Tuning a minibinder against a bacterial acetyltransferase

The surface this binder covers on its target, a bacterial GNAT family N-acetyltransferase, runs from helices bearing nonpolar side chains across to strands and loops that mix charged, polar and aromatic ones. The binder is a 65-residue minibinder with three helices.

Target sequence: MASLGTVSDRTPELIEQLVSVWERSVRATHAFLSEEEVAEIKPFVPQALMGVETLVVAAKDGEPVGFMGVESGRLEMLFLDPAARGHGLGRRLLEHGIARLGVTELTVNEQNPQAVGFYEHLGFKTYRRTELGEEGRPYPLLYMRL

Starting binder: MIKLKDFVKKMAEKFRMTPSQTEFYKKAVIKLNGYPNENVELDEKQQKKAEAKGQLLRLLLFMPN

Predicted complex (target, then binder):
């Protein structure tokens, strides 16, 4: 069973491990994105991890297998190693964010119906939707809150 | 024509970005497009490109999976 902990020292080693979790997660869940699109964004992941207000890591046997970023009551990041999926870890992280970190809002890609269904099951409801992009690869966003 | 910094303010409102997300987004757009600083002026085509890059950033960095 993975342990959850808020990070007090975001060491370079930890950040590198979380970038790997991010990459495996994104490639497994966003298959519609090209390798080039993922690679273009990957160099910004360390900066995002260093900058988020609260970073919670899930670790199994000392190895990170998921993480969650929270800022001002908003869930900003939730990424799981594909191998850690299917065991309720995402629910455990989000419930921790709701109960301990004051999470009440998030944004999710409408094209990710599994994630939308997961959040709806936890009581989140859509209250705003942005328009599709103009570039032929639209990324419609659902804004959800408890 | 609009300055990048003003364009970023528009995007922050449109996508309800936090202050830290907004600052990160601005820096990332500058770097991805090779702009010299936040005072660069963008025409409508450049604004559309910057918005598309920004949505990709948000999709991959700041949205739960």
């Amino acid at each position: 069973m993975a342990s959850l902990g808020t990070v007090s020292d975001r060491t370079p080693e930890l950040i590198e491990q979380l970038v790997s979790v991010w990459e495996r997660s994104v490639r497994a869940t966003h298959a519609f994105l090209s390798e080039e699109e993922v690679a273009e964004i990957k160099p910004f992941v360390p900066q995002a991890l260093m900058g988020v207000e609260t970073l919670v890591v899930a670790a199994k046997d000392g190895e990170p297998v998921g993480f969650m970023g929270v800022e001002s009551g908003r869930l900003e990041m939730l990424f799981l190693d594909p191998a850690a999926r299917g065991h309720g870890l995402g629910r455990r992280l989000l419930e921790h964010g709701i109960a301990r970190l004051g999470v009440t809002e998030l944004t999710v890609n409408e094209q990710n119906p599994q994630a939308v269904g997961f959040y709806e099951h936890l009581g989140f409801k859509t209250y705003r939707r942005t328009e599709l992009g103009e570039e032929g690869r639209p990324y419609p966003l659902l804004y959800m809150r408890l | 024509m609009i300055k990048l910094k003003d364009f970023v303010k528009k995007m922050a409102e449109k996508f309800r970005m936090t202050p830290s997300q907004t600052e990160f987004y601005k820096k990332a757009v500058i770097k991805l497009n090779g702009y010299p600083n936040e005072n660069v002026e963008l025409d409508e085509k450049q604004q559309k490109k910057a918005e598309a890059k920004g949505q990709l950033l948000r999709l991959l960095l700041f949205m739960p999976n």

All structures and outcomes here are computed predictions, and none has been tested in the lab. Each round makes one mutation in the template, the best binder so far.

Round 1. Is the F62N variant predicted to bind the target more tightly than the template?

Result: No; predicted binding is weaker. The binder's F62, in the loop after helix 3, only grazes target E76. The asparagine variant cannot be placed reliably, so contacts do not explain the loss.

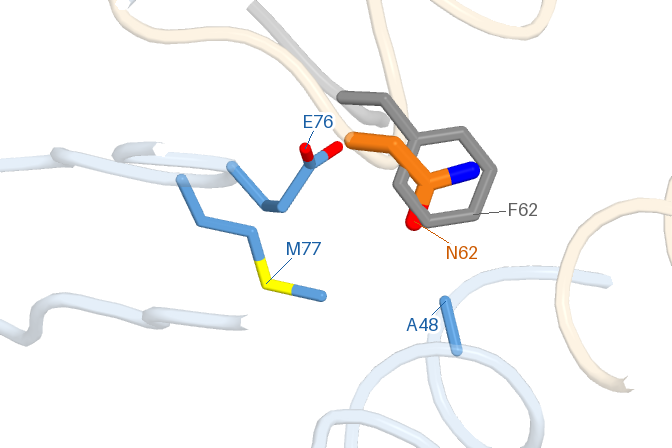
F62N, with the old side chain in gray, the new one in orange, and target A48, E76 and M77 in blue. These views use one predicted model apiece and draw its polar contacts as dashes; some don't hold up in repeat predictions, and the text doesn't count them.

Round 2. Is F24V likely to strengthen binding?

Result: Yes, likely, and F24V joins the template. On binder helix 2, phenylalanine lies against target F44, Q47 and A48. Valine keeps Q47 and A48, while binder T18 gains contact with target E71. The smaller side chain may let this stretch settle more comfortably.

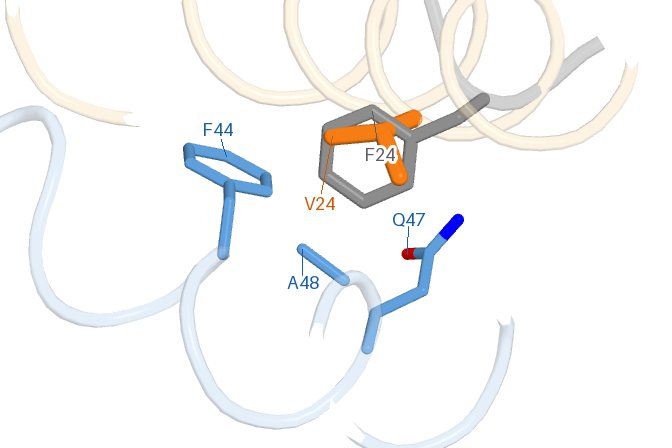
F24V beside target F44, Q47 and A48.

Round 3. Is the A28S variant expected to bind worse than the template?

Result: No, it is modelled as equivalent, and the template stays. Alanine and serine at this helix 2 position both rest against target F44, and the added hydroxyl finds no partner on the target.

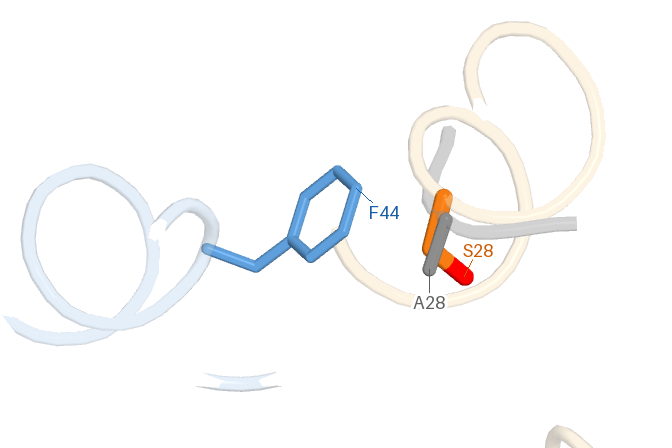
A28S beside target F44.

Round 4. Does the L61S variant bind more tightly than the template in the model?

Result: No; predicted binding is far weaker. Leucine on binder helix 3 nestles against target V45 and A48. Serine instead hydrogen-bonds to target T107 and, backbone to backbone, to E76. The binder shifts and makes new contacts, but its L57 leaves target I41 and its L60 loses a backbone hydrogen bond to target W22. The leucine seems to be a hydrophobic anchor that these polar bonds cannot replace.

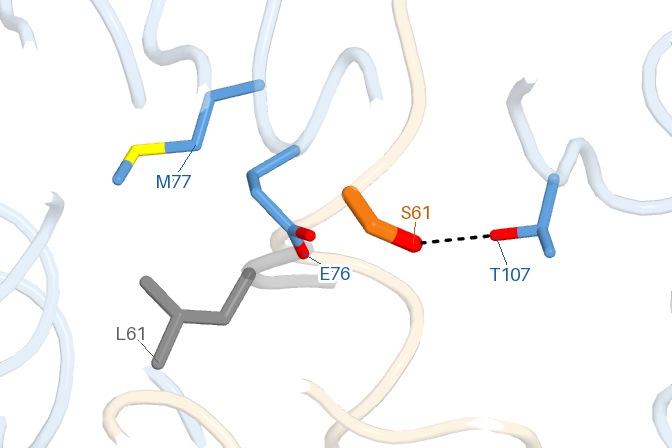
L61S near target E76, M77 and T107, with the old binder laid onto the new pose.

Round 5. Is F62N, now on the template carrying F24V, likely to strengthen binding?

Result: No, it probably weakens it. Here the binder's phenylalanine touches target A48, whereas asparagine lies against target E76. A small polar amide is presumably a poor substitute for a broad nonpolar ring.

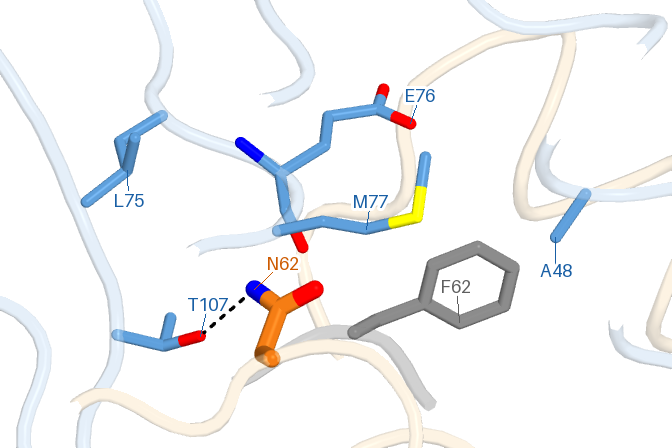
F62N among target A48, L75, E76, M77 and T107.

Round 6. Is the A28V variant predicted to be a worse binder than the template?

Result: No, it comes out equivalent and is not kept. Valine meets target F44 just as alanine does. Binder K27 gains contact with target Q47 while binder L56 loses target Y139, with no evident net benefit.

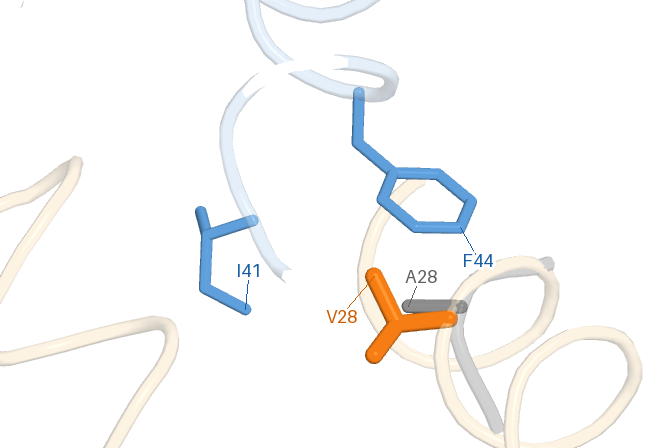
A28V beside target I41 and F44.

Round 7. Is the M63Q variant expected to bind more tightly than the template?

Result: No, predicted binding is essentially unchanged, so methionine stays. In the binder's tail, it touches target V108, N109 and L141. Glutamine keeps V108 and hydrogen-bonds to the backbone of N109, which may offset the lost packing.

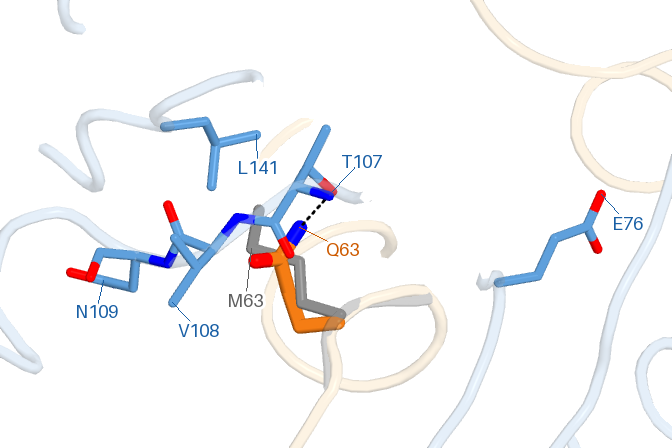
M63Q among target E76, T107, V108, N109 and L141.

Round 8. Is K48H likely to strengthen binding?

Result: No, it is probably neutral, and the template stands. The lysine on binder helix 3 only brushes target E134 in this template, and histidine makes no lasting target contact. There appears to be little to lose here.

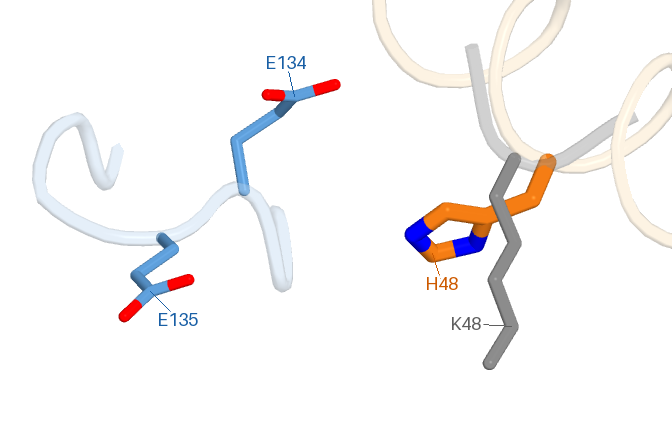
K48H near target E134 and E135.

Round 9. Is the S20R variant worse at binding than the template in the model?

Result: Yes, it is predicted to be worse. Serine, early in binder helix 2, hydrogen-bonds to target E71 and E76. Arginine forms a salt bridge with E71 and a hydrogen bond to the backbone of target G51. Although binder Q21 gains a hydrogen bond to E76, binder T18 loses its packing against both glutamates and binder V24 leaves target A48. The long side chain may displace its neighbours, costing more than the charge pair earns.

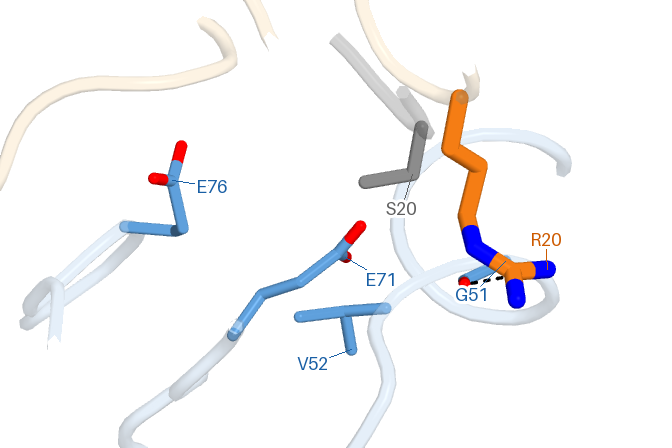
S20R among target G51, V52, E71 and E76.

Round 10. Is the P19Y variant predicted to bind more tightly than the template?

Result: No, computed binding is about the same, and proline stays. At the start of binder helix 2, either residue only skims target E71, so the aromatic ring adds no real contact surface.

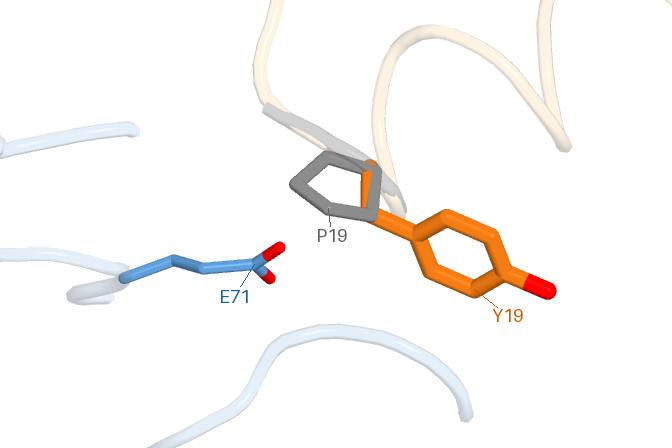
P19Y near target E71.

Round 11. Is F62I likely to strengthen binding?

Result: No, it probably weakens it. Isoleucine sits against target E76 and T107 instead of A48, and binder S20 loses its hydrogen bond to E76. Since both asparagine and isoleucine fall short, the ring's size or shape may matter beyond simple hydrophobicity.

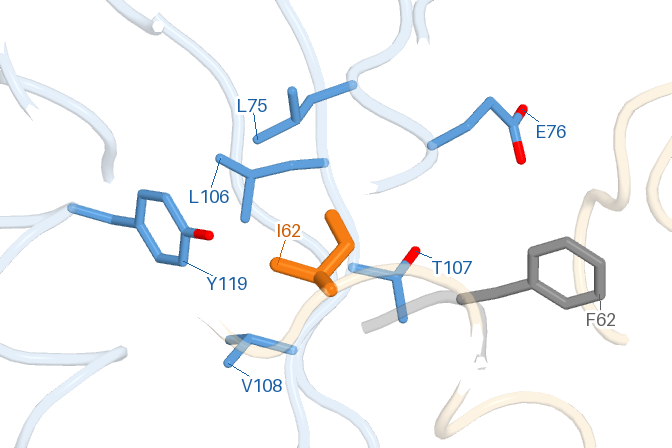
F62I among target L75, E76, L106, T107, V108 and Y119, with the old binder laid onto the new pose.

Round 12. Is the Q21A variant expected to bind worse than the template?

Result: No, it is predicted to be better, and Q21A is carried forward. Glutamine on binder helix 2 presses against target E76, which alanine hardly reaches. Binder S20 also loses its hydrogen bond to E76, and binder P64 leaves target Y119. These losses do not explain the gain, though relief of crowding is one possibility.

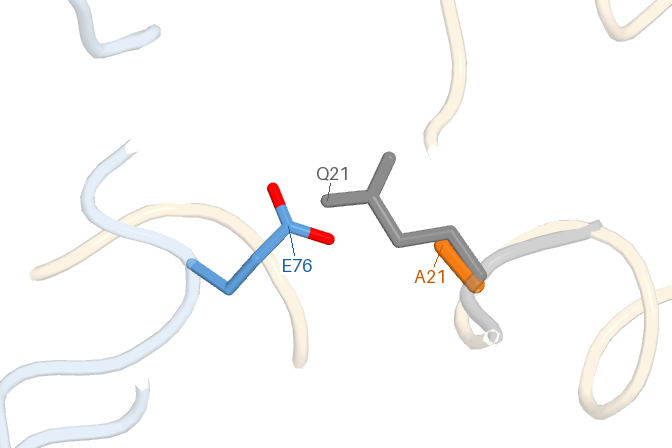
Q21A beside target E76.

Round 13. Does the K27T variant bind more tightly than the template in the model?

Result: Yes, predicted binding is tighter, and K27T enters the template. Lysine on binder helix 2 leans on target Q47. Threonine keeps that contact, adds a hydrogen bond to it and reaches target F44, while binder E23 gains a backbone hydrogen bond to Q47. With a hydroxyl and a methyl group, threonine seems well suited to an amide beside an aromatic ring.

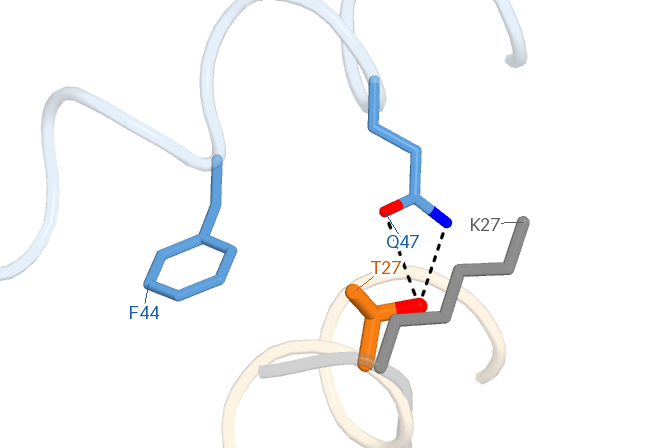
K27T beside target F44 and Q47.

Round 14. Is R58M likely to strengthen binding?

Result: No, it is probably neutral, so arginine remains. From binder helix 3, arginine makes only glancing contact with target T107, L141 and Y143. Methionine settles against L141, and binder Q55 gains contacts with target Y139 and L141. Extra contacts evidently need not improve the prediction.

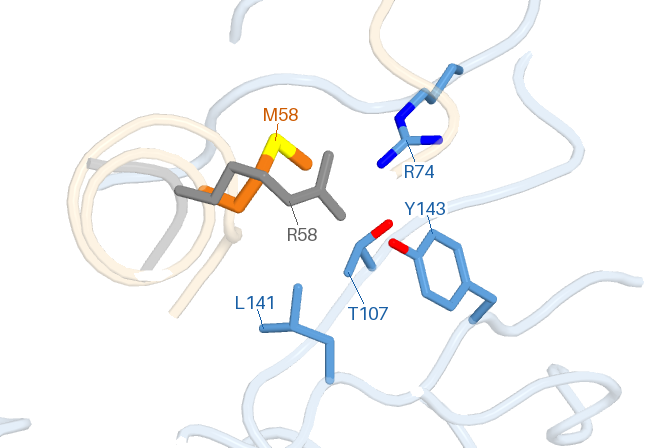
R58M among target R74, T107, L141 and Y143.

Round 15. Is the A21S variant predicted to bind worse than the template?

Result: No, it is modelled as equivalent, and alanine stays. Both residues scarcely reach target E76, consistent with small size mattering more than polarity here.

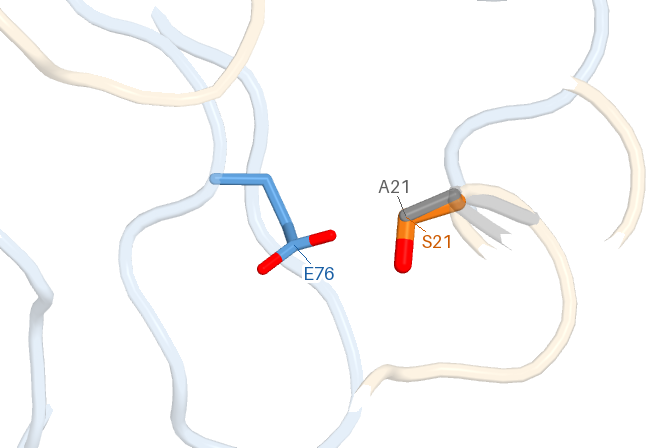
A21S beside target E76.

Round 16. Is the K53Q variant expected to bind more tightly than the template?

Result: Yes, it is predicted to bind more tightly, and K53Q is kept. Lysine on binder helix 3 forms a salt bridge with target E40, whereas glutamine makes only faint contact. The contacts do not account for the gain, although exposed salt bridges often contribute little because water competes for both charges.

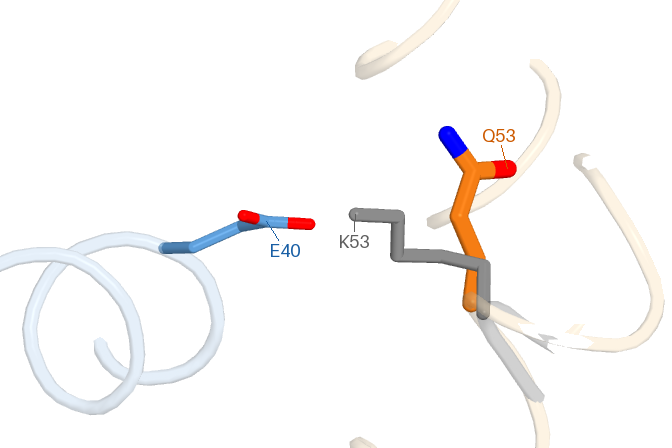
K53Q beside target E40.

The best design is Q21A+F24V+K27T+K53Q, which is predicted to bind far better than the start.

Final binder: MIKLKDFVKKMAEKFRMTPSATEVYKTAVIKLNGYPNENVELDEKQQKKAEAQGQLLRLLLFMPN

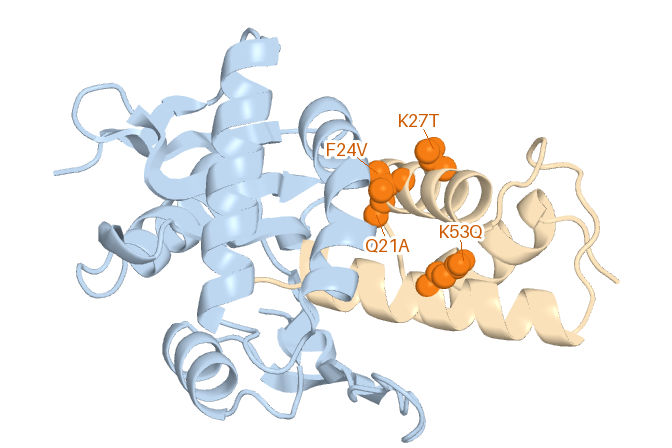
The final complex, with the target in pale blue, the binder in pale orange and the side chains that differ from the start as orange spheres.

The predictions favor a hydrophobic centre, with binder L56, L57, L59, L60 and L61 covering the patch around target L33, I41, V45 and A48. Of these only L61 is varied, and serine there is very costly. Next door, binder position 62 does better with phenylalanine than with asparagine or isoleucine.

Along binder helix 2, the predictions favor compact side chains: serine at 20 and alanine or serine at 21 near target E71 and E76, then valine at 24 and threonine at 27 against the target helix bearing F44, Q47 and A48. On helix 3, neutral glutamine is preferred to lysine at 53. Binder positions 19, 28, 48, 58 and 63 tolerate the mutations tried, without gain. The models argue against bulky side chains at binder positions 20, 21 and 24, against trading the leucine at 61 for hydrogen bonds, and against assuming that a salt bridge must help.